Nanobody mutations against a methanesulfonate monooxygenase ferredoxin subunit

Target, the ferredoxin subunit from Pseudomonadota: MNADDPTWSKLCSLAELKEDALHPMEIDGIPVLVVNGRDKRLVIPRSCPHMANSLAEGAFDGHVLTCTKHLWQWSIDEGGEPVGMAEAPLLCYETLESNGELFCRAATELKYEHEDDDA

Starting nanobody (VHH): QVQLQESGGGLVQAGGSLRLSCVASGRTLSENTEVWFRQAPGKERKFVAAIKEDFEIYAESVKGRFTISRDNAKNTVHLQMNSLKPEDTAVYYCHSNDDDTDDDYWGKGTQVTVSS

Folding the sequences together gives this model.
């Protein structure tokens, strides 16, 4: 993978990310959430897949992200796969890590069905 | 009309304990998701603990020190707070989510102050 490809935008330095933590950020005006887990890191939309709620205020133990509205949960280690009561996976932005930097590719904001007025 | 009322806050020395209660009227807590949040002055509101059916979850900063529980007979959710630290100082809010209608309700908050 080549971080010099102009379709990748630098999101942050990896050194800025706290272990087992959620980091709200933006990429080219698109709000995103960096989920910096113990064993795996994802960049996701801030919206909960279930209903309007921000995952930036969610509970996170380094492995499992929980939306605090209805306690839907996702395994970060498994790429945002649902666990427990959750019925839909997390949408994930494409990422690249190179030379201590995290890059993200986001042409448009990823949105869930409950956010789509045309659905 | 749904109302949530928190109680049990106060001033306590570090290492001490408090038990918060949230009493609901106009809805049954046992069928919904009940959440405690807290907000320190000048800070964002943060998740503390939640309960849904038999499932409990805690913020990492309070795990092992706080316990959420529900008393269905009294339509009340409790937060037992042990080994309190000054950083636990905040207004604590009770929050209830309706699993069927996406409605949510907030209490007015109860102040917890932990002195060193």
């Amino acid at each position: 993978m080549n971080a010099d490809d102009p379709t990748w935008s630098k999101l942050c330095s990896l050194a800025e990310l706290k272990e087992d933590a959620l980091h709200p950020m933006e990429i080219d005006g698109i709000p995103v959430l960096v989920v910096n887990g113990r064993d795996k890191r994802l960049v996701i939309p801030r919206s909960c897949p279930h209903m309007a709620n921000s995952l930036a205020e969610g509970a996170f133990d380094g492995h499992v992200l929980t939306c605090t509205k209805h306690l839907w949960q996702w395994s970060i280690d498994e790429g945002g796969e649902p666990v427990g009561m959750a019925e839909a996976p997390l949408l994930c932005y494409e990422t690249l890590e190179s030379n201590g930097e995290l890059f993200c590719r986001a042409a448009t904001e990823l949105k869930y069905e409950h956010e789509d007025d045309d659905a | 009309q749904v109302q949530l009322q928190e109680s049990g806050g106060g001033l306590v020395q570090a290492g001490g304990s408090l038990r918060l209660s949230c009493v609901a009227s106009g809805r049954t807590l046992s069928e919904n998701t009940e959440v405690w949040f807290r907000q320190a002055p000048g800070k964002e509101r943060k998740f503390v603990a939640a309960i849904k059916e038999d499932f409990e979850i805690y913020a990492e900063s309070v795990k092992g020190r706080f316990t959420i529980s529900r008393d269905n007979a009294k339509n009340t959710v409790h937060l037992q707070m042990n080994s309190l630290k000054p950083e636990d100082t905040a207004v604590y809010y009770c929050h209830s989510n309706d699993d069927d209608t996406d409605d949510d309700y907030w209490g007015k908050g109860t102040q917890v102050t932990v002195s060193s």

The site on the target comprised strand residues Thr66, Leu71 and Gln73, and loop residues Met51, Ala52, Glu57, Ala59, Asp61, Thr68, Lys69, His70 and Met85. All structures and binding outcomes here came from computation, not experiment. Numbering runs sequentially along each chain, without an antibody scheme.

Each step mutated the template, meaning the best design so far. The first template was the starting nanobody, which could not be placed reliably on the target.

In step 1 the binder was altered by F55W in CDR2 and D102R in CDR3. Its predicted grip was thereby loosened. A larger ring and a reversed charge left the placement uncertain, so no contacts could explain the loss.

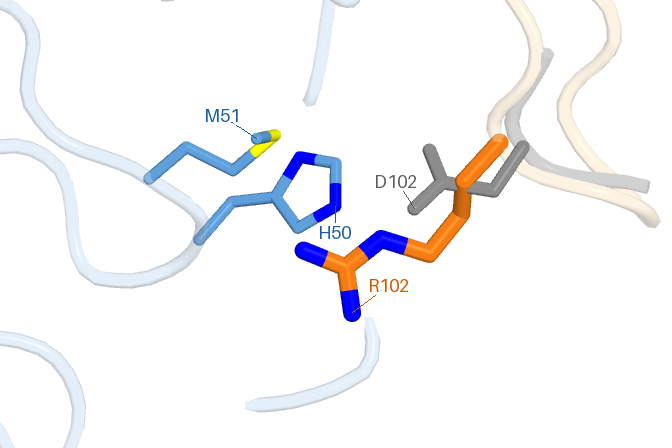
D102R near target His50 and Met51, with the old binder laid onto the new pose; close-ups show old side chains in gray, new ones in orange and target residues in blue. In every panel, a dashed line is a polar contact in that particular model; only those that persist from model to model count as bonds in the text.

Predicted affinity after step 2, V35Q in CDR1 and K52M in CDR2, stood below the template's. One mutation added polarity and the other removed a charge, but no dependable binding mode emerged.

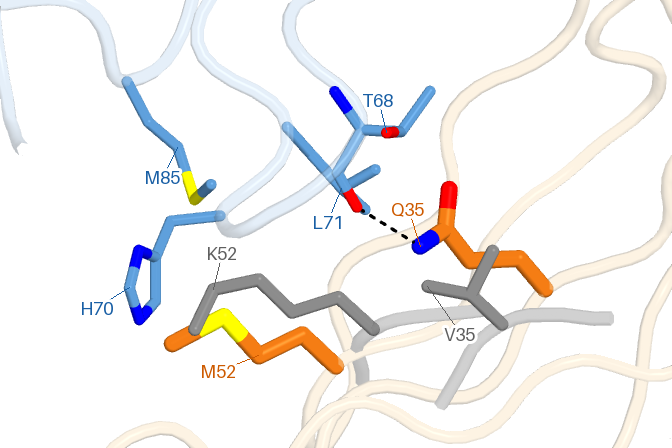
K52M and V35Q with target Thr68, His70, Leu71 and Met85.

Step 3, N97R and D99Y, gave a binder predicted to be looser than the template. CDR3 became bulkier and less acidic, and its position on the target remained unresolved.

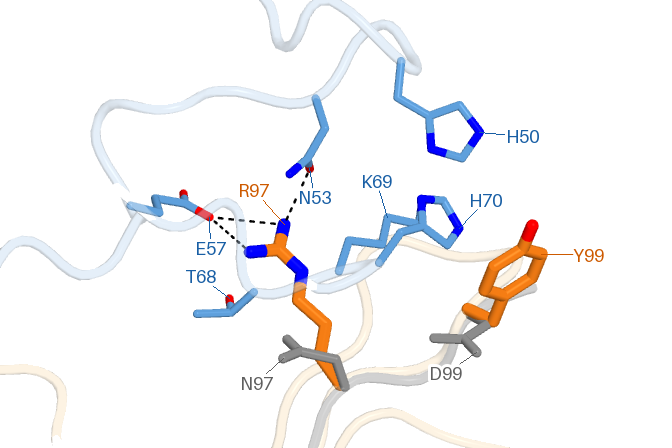
N97R and D99Y near target Glu57, Lys69 and His70, with the old binder overlaid on the new pose.

Step 4 introduced D99E and D102Y, and the modelled grip weakened. Lengthening one CDR3 acid and swapping another for an aromatic ring yielded no trustworthy contacts.

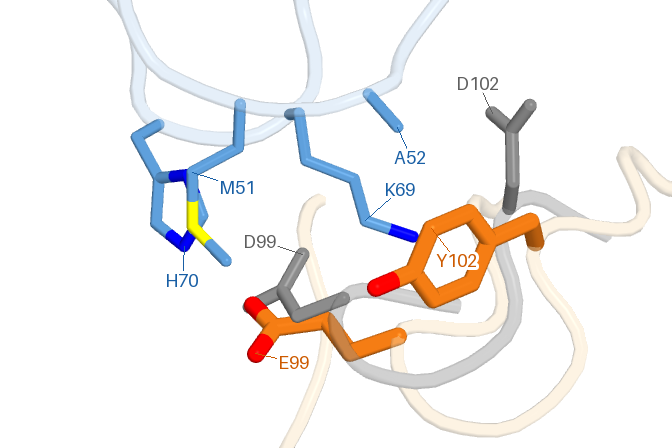
D102Y and D99E near target Met51, Ala52, Lys69 and His70, with the old binder overlaid on the new pose.

After step 5, A50F, D99H and D102Y, computed affinity fell short of the template's. The added rings in CDR2 and CDR3 offered more surface to bury, yet the nanobody found no settled position.

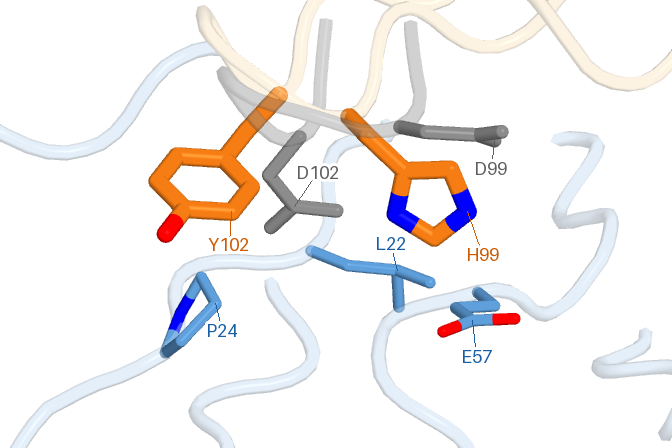
D102Y and D99H near target Leu22, Pro24 and Glu57, with the old binder overlaid on the new pose.

With N97L and D102R in step 6, the binder was expected to hold less tightly. This hydrophobic and basic pairing also left the pose in doubt, and the starting sequence remained the template.

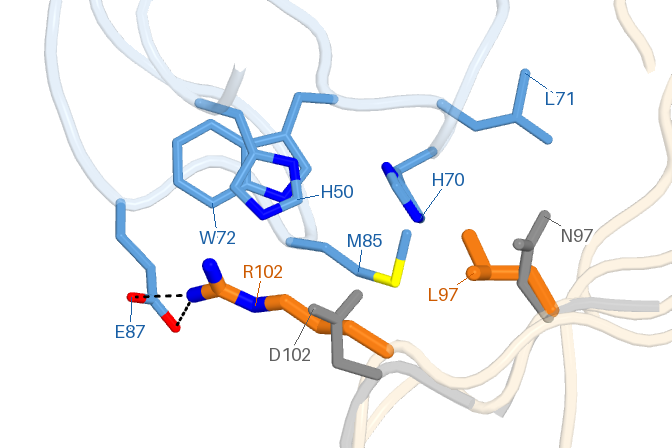
D102R and N97L near target His70, Leu71 and Met85, with the old binder overlaid on the new pose.

In step 7 CDR3 was altered by N97T and T101N. The predicted grip tightened, and a credible pose appeared. Binder Thr97 rested against target Lys69 and His70, while binder Asn101 made a backbone hydrogen bond to His70. A compact residue at 97 may have let the two loops approach, though neither mutation was tested alone. Both were carried forward.

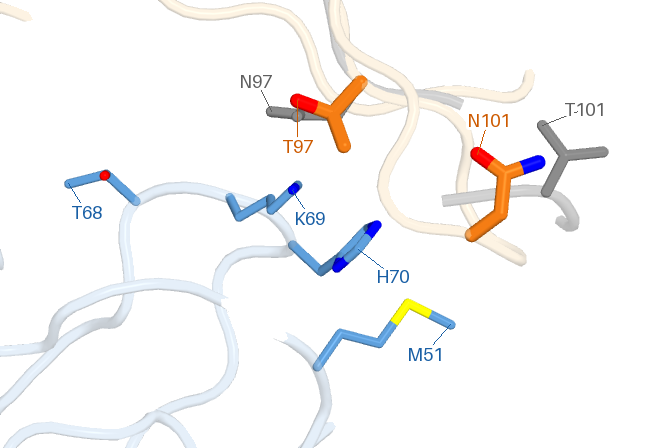
N97T and T101N with target Met51, Thr68, Lys69 and His70.

Predicted affinity after step 8, D98E and D102N, stood far above the template's. Binder residue 98 kept its backbone hydrogen bond to target His70. Binder Asp102 had touched target Met51 and held Lys69 through a backbone hydrogen bond and a salt bridge. Asn102 kept the first two contacts, replaced the salt bridge with a hydrogen bond, and gained another to the backbone of target Ala52. Binder Asp104 took over the salt bridge to Lys69.

An amide can donate hydrogen bonds as well as accept them, which a charged carboxylate cannot, and this plausibly suited the site. Glu98 may also have contributed. Both mutations entered the template.

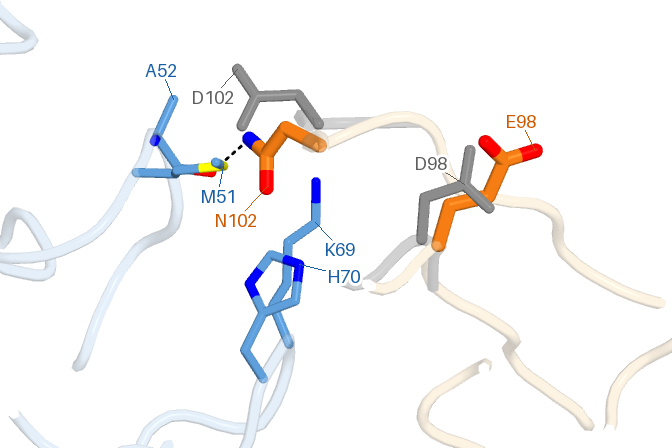
D102N and D98E with target Met51, Ala52, Lys69 and His70.

Step 9, F55R and D99K, gave a binder predicted to be on par with the template, which was retained. Binder Phe55 had lain against target Leu71 and Gln73, whereas Arg55 met Met85. Binder residue 99 only grazed target His70 either way. The nanobody moved, losing the bond from its Thr33 to the target's Lys69 backbone and the salt bridge from its Arg45 to Glu57. New contacts from binder Val35, Phe37 and Glu44 to target Leu71, Ala59 and Ala21, respectively, may have compensated.

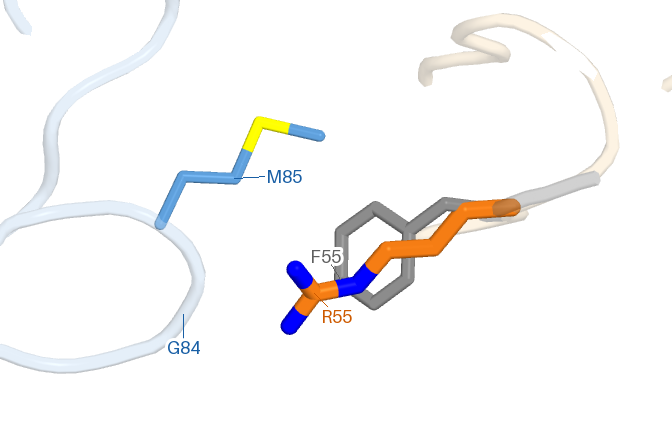
F55R near target Gly84 and Met85, with the old binder overlaid on the new pose.

Step 10 changed CDR1 by T28S and L29I, and the modelled grip tightened. Neither position touched the target consistently before or after, so contacts did not explain the gain. An effect on loop shape was possible. Both mutations were kept.

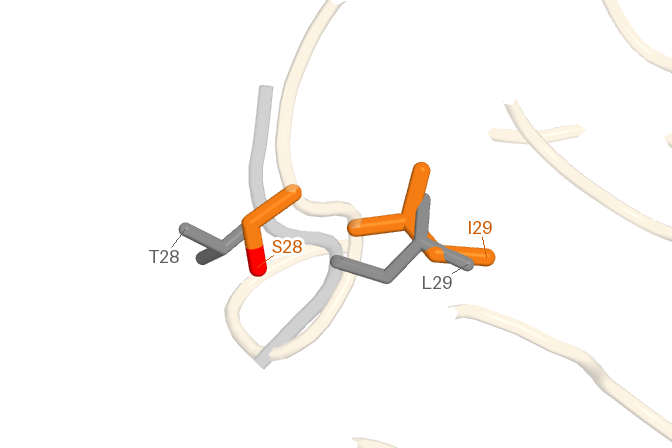
T28S and L29I, with no target residue close enough to be drawn.

Computed affinity after step 11, I51L, F55V and D99S, was about level with the template's. Binder residues 51 and 99 still only brushed target Leu71 and His70, respectively. The small Val55 gave up most of the ring's contact with target Leu71 and Met85, while binder Lys52 gained contact with Leu71. Positions 55 and 99 thus appeared fairly tolerant. The template was unchanged.

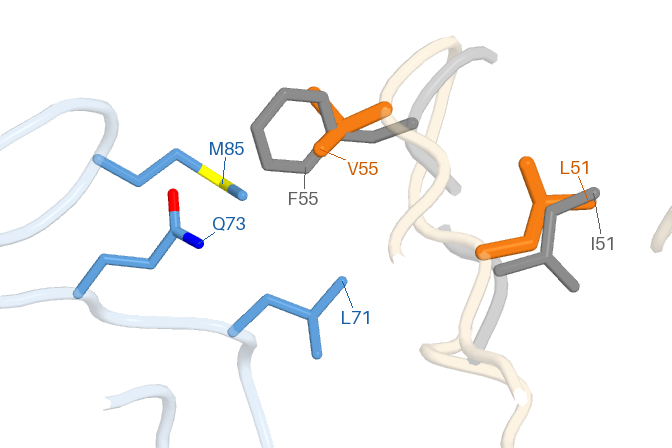
F55V and I51L with target Leu71, Gln73 and Met85.

With T33D and F55W in step 12, the binder was predicted to be far looser. Binder Thr33 had bonded to the backbone of target Lys69 and nestled against Lys69 and Leu71, but Asp33 merely skimmed His70. Binder Trp55 kept target Met85 and lost Leu71. The nanobody slid, giving up contacts with target Glu57 and Thr66. Aspartate lacks threonine's hydroxyl donor and is costly to bury beside a leucine, a plausible cause, although the larger ring could have shared the blame. Neither mutation was kept.

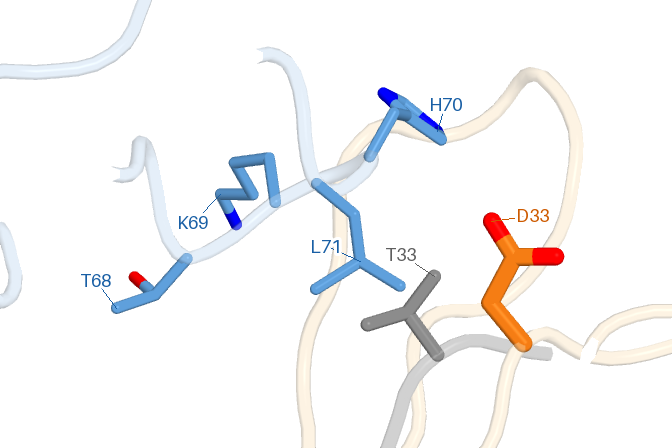
T33D with target Thr68, Lys69, His70 and Leu71.

In step 13 the binder was altered by T97S and N102L. Its predicted grip loosened greatly. Binder Ser97 gained a hydrogen bond to the backbone of target Lys69 but no longer leaned on His70. Binder Leu102 lay against target Met51 and Ala52, yet kept only the backbone bond to Lys69 from asparagine's hydrogen bonds. The binder repositioned, and its Thr33 and Arg45 lost their polar contacts. Hydrophobic contact seemed a poor substitute for the amide, and the pair was dropped.

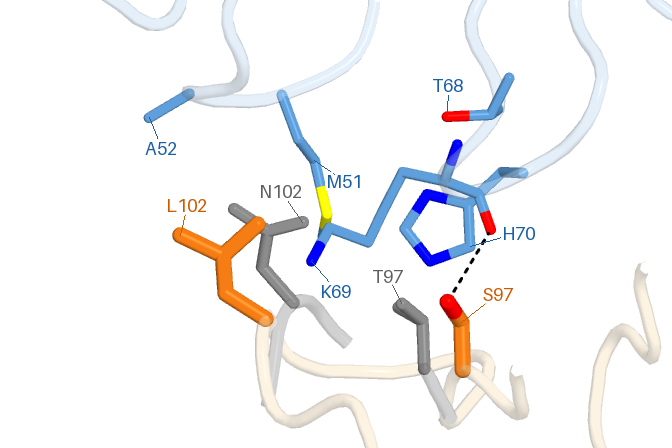
N102L and T97S with target Met51, Ala52, Lys69 and His70.

Predicted affinity after step 14, T33Y and N102W, stood below the template's. Binder Tyr33 left target Lys69 and Leu71 for Met85. Binder Trp102 touched target His50, Met51 and His70 but made none of asparagine's hydrogen bonds. The pose changed and the salt bridge to target Glu57 broke, suggesting that these rings were too large for the earlier fit. The template stayed as it was.

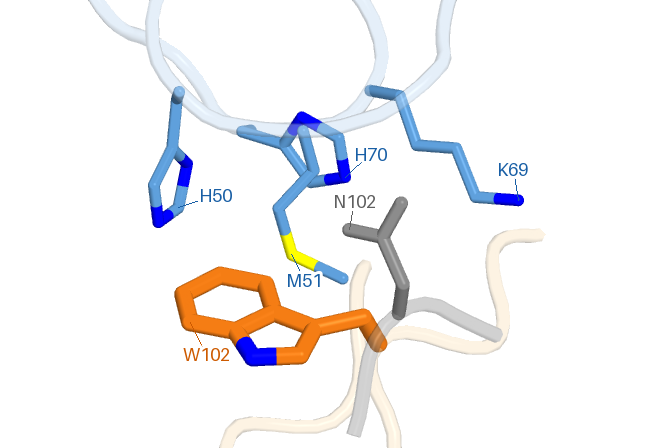
N102W near target His50, Met51, Lys69 and His70, with the old binder overlaid on the new pose.

Step 15, N32D, T33S and I57L, gave a binder predicted to be tighter. Binder residue 32 had no lasting target contact in either form. Binder Ser33 preserved the hydrogen bond to target Lys69's backbone and the contact with Leu71, while shedding other contact with Lys69. Binder Leu57 stayed against target Thr66 but left Leu71. These slimmer contacts did not explain the gain, though they showed that serine could supply the bond at 33. All three mutations were carried forward.

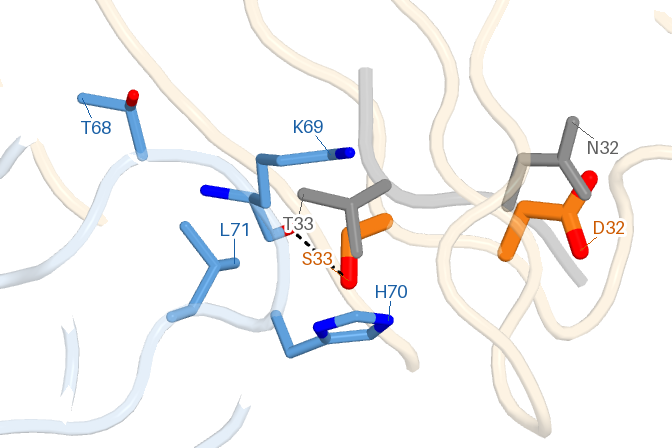
T33S and N32D with target Thr68, Lys69, His70 and Leu71.

Step 16 restored two starting residues through N101T and N102D, and the modelled grip weakened sharply. Binder Thr101 still made the backbone bond to target His70. Binder Asp102 retained target Met51 and the backbone bond to Lys69, but lost the bond to Ala52 and the second bond to Lys69. The contacts pointed toward the missing amide, without isolating it. Both mutations were discarded.

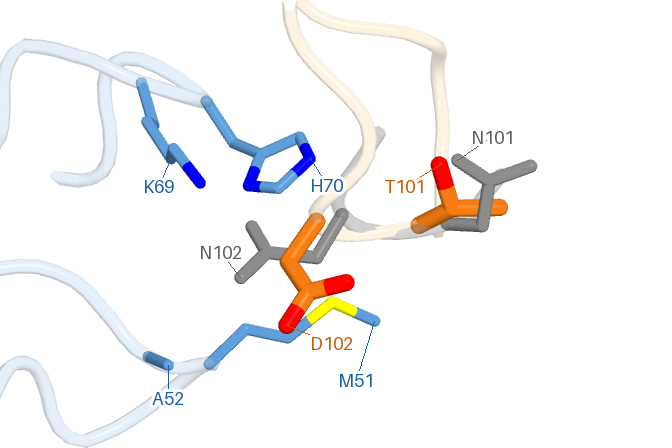
N102D and N101T with target Met51, Ala52, Lys69 and His70.

Computed affinity after step 17, S33V and N102D, stood far below the template's. Binder Val33 touched target Lys69 and Leu71 but had no hydroxyl to bond with the backbone. Binder Asp102 lost the same bonds as in step 16, and binder Lys52 and Phe55 parted from target Met85. Two large losses sharing N102D strengthened the case for asparagine, and the template was retained.

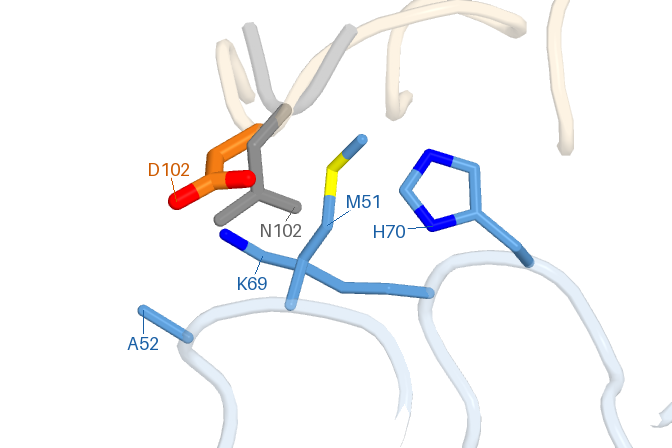
N102D with target Met51, Ala52, Lys69 and His70.

The best design came from step 15 and carried T28S, L29I, N32D, T33S, I57L, N97T, D98E, T101N and D102N. It had a confidently modelled interface and was predicted to bind far better than the start.

Final nanobody: QVQLQESGGGLVQAGGSLRLSCVASGRSISEDSEVWFRQAPGKERKFVAAIKEDFELYAESVKGRFTISRDNAKNTVHLQMNSLKPEDTAVYYCHSTEDDNNDDYWGKGTQVTVSS

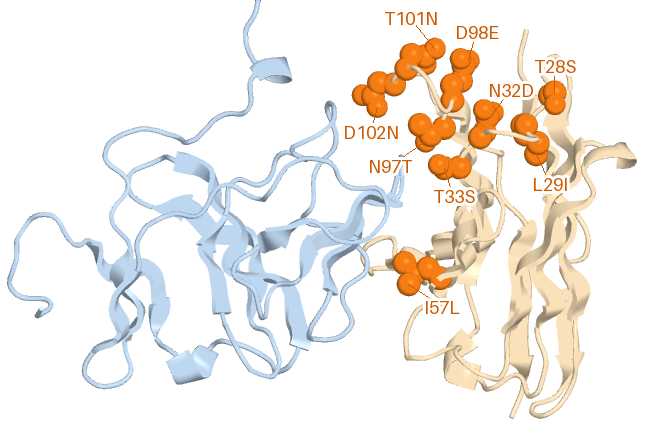
The whole final complex, with the target in pale blue, the binder in pale orange and side chains that differ from the start as orange spheres.

The predictions favored a binder that held the target's Lys69 and His70 loop through compact polar residues. The best-supported choice was asparagine at binder position 102, bonding to target Ala52 and Lys69, with an acid at 104 pairing with Lys69. They also favored a small hydroxyl side chain at 33 and threonine at 97, while Glu98 and Asn101 held target His70 through backbone bonds.

Around this core, binder Phe37 and Phe47 covered target Thr68, with Phe47 also reaching Ala59. Binder Ala50, Lys52, Phe55 and Leu57 supplied nonpolar contact across target Thr66, Leu71, Gln73 and Met85, and binder Arg45 paired with target Glu57. Binder Glu60 sat close to the like-charged target Asp61, a possible repulsion that went untested.

Positions 55 and 99 tolerated several replacements. The predictions disfavored designs with aspartate, leucine or tryptophan in place of Asn102, or with aspartate, tyrosine or valine at 33, although each was tested only alongside another mutation.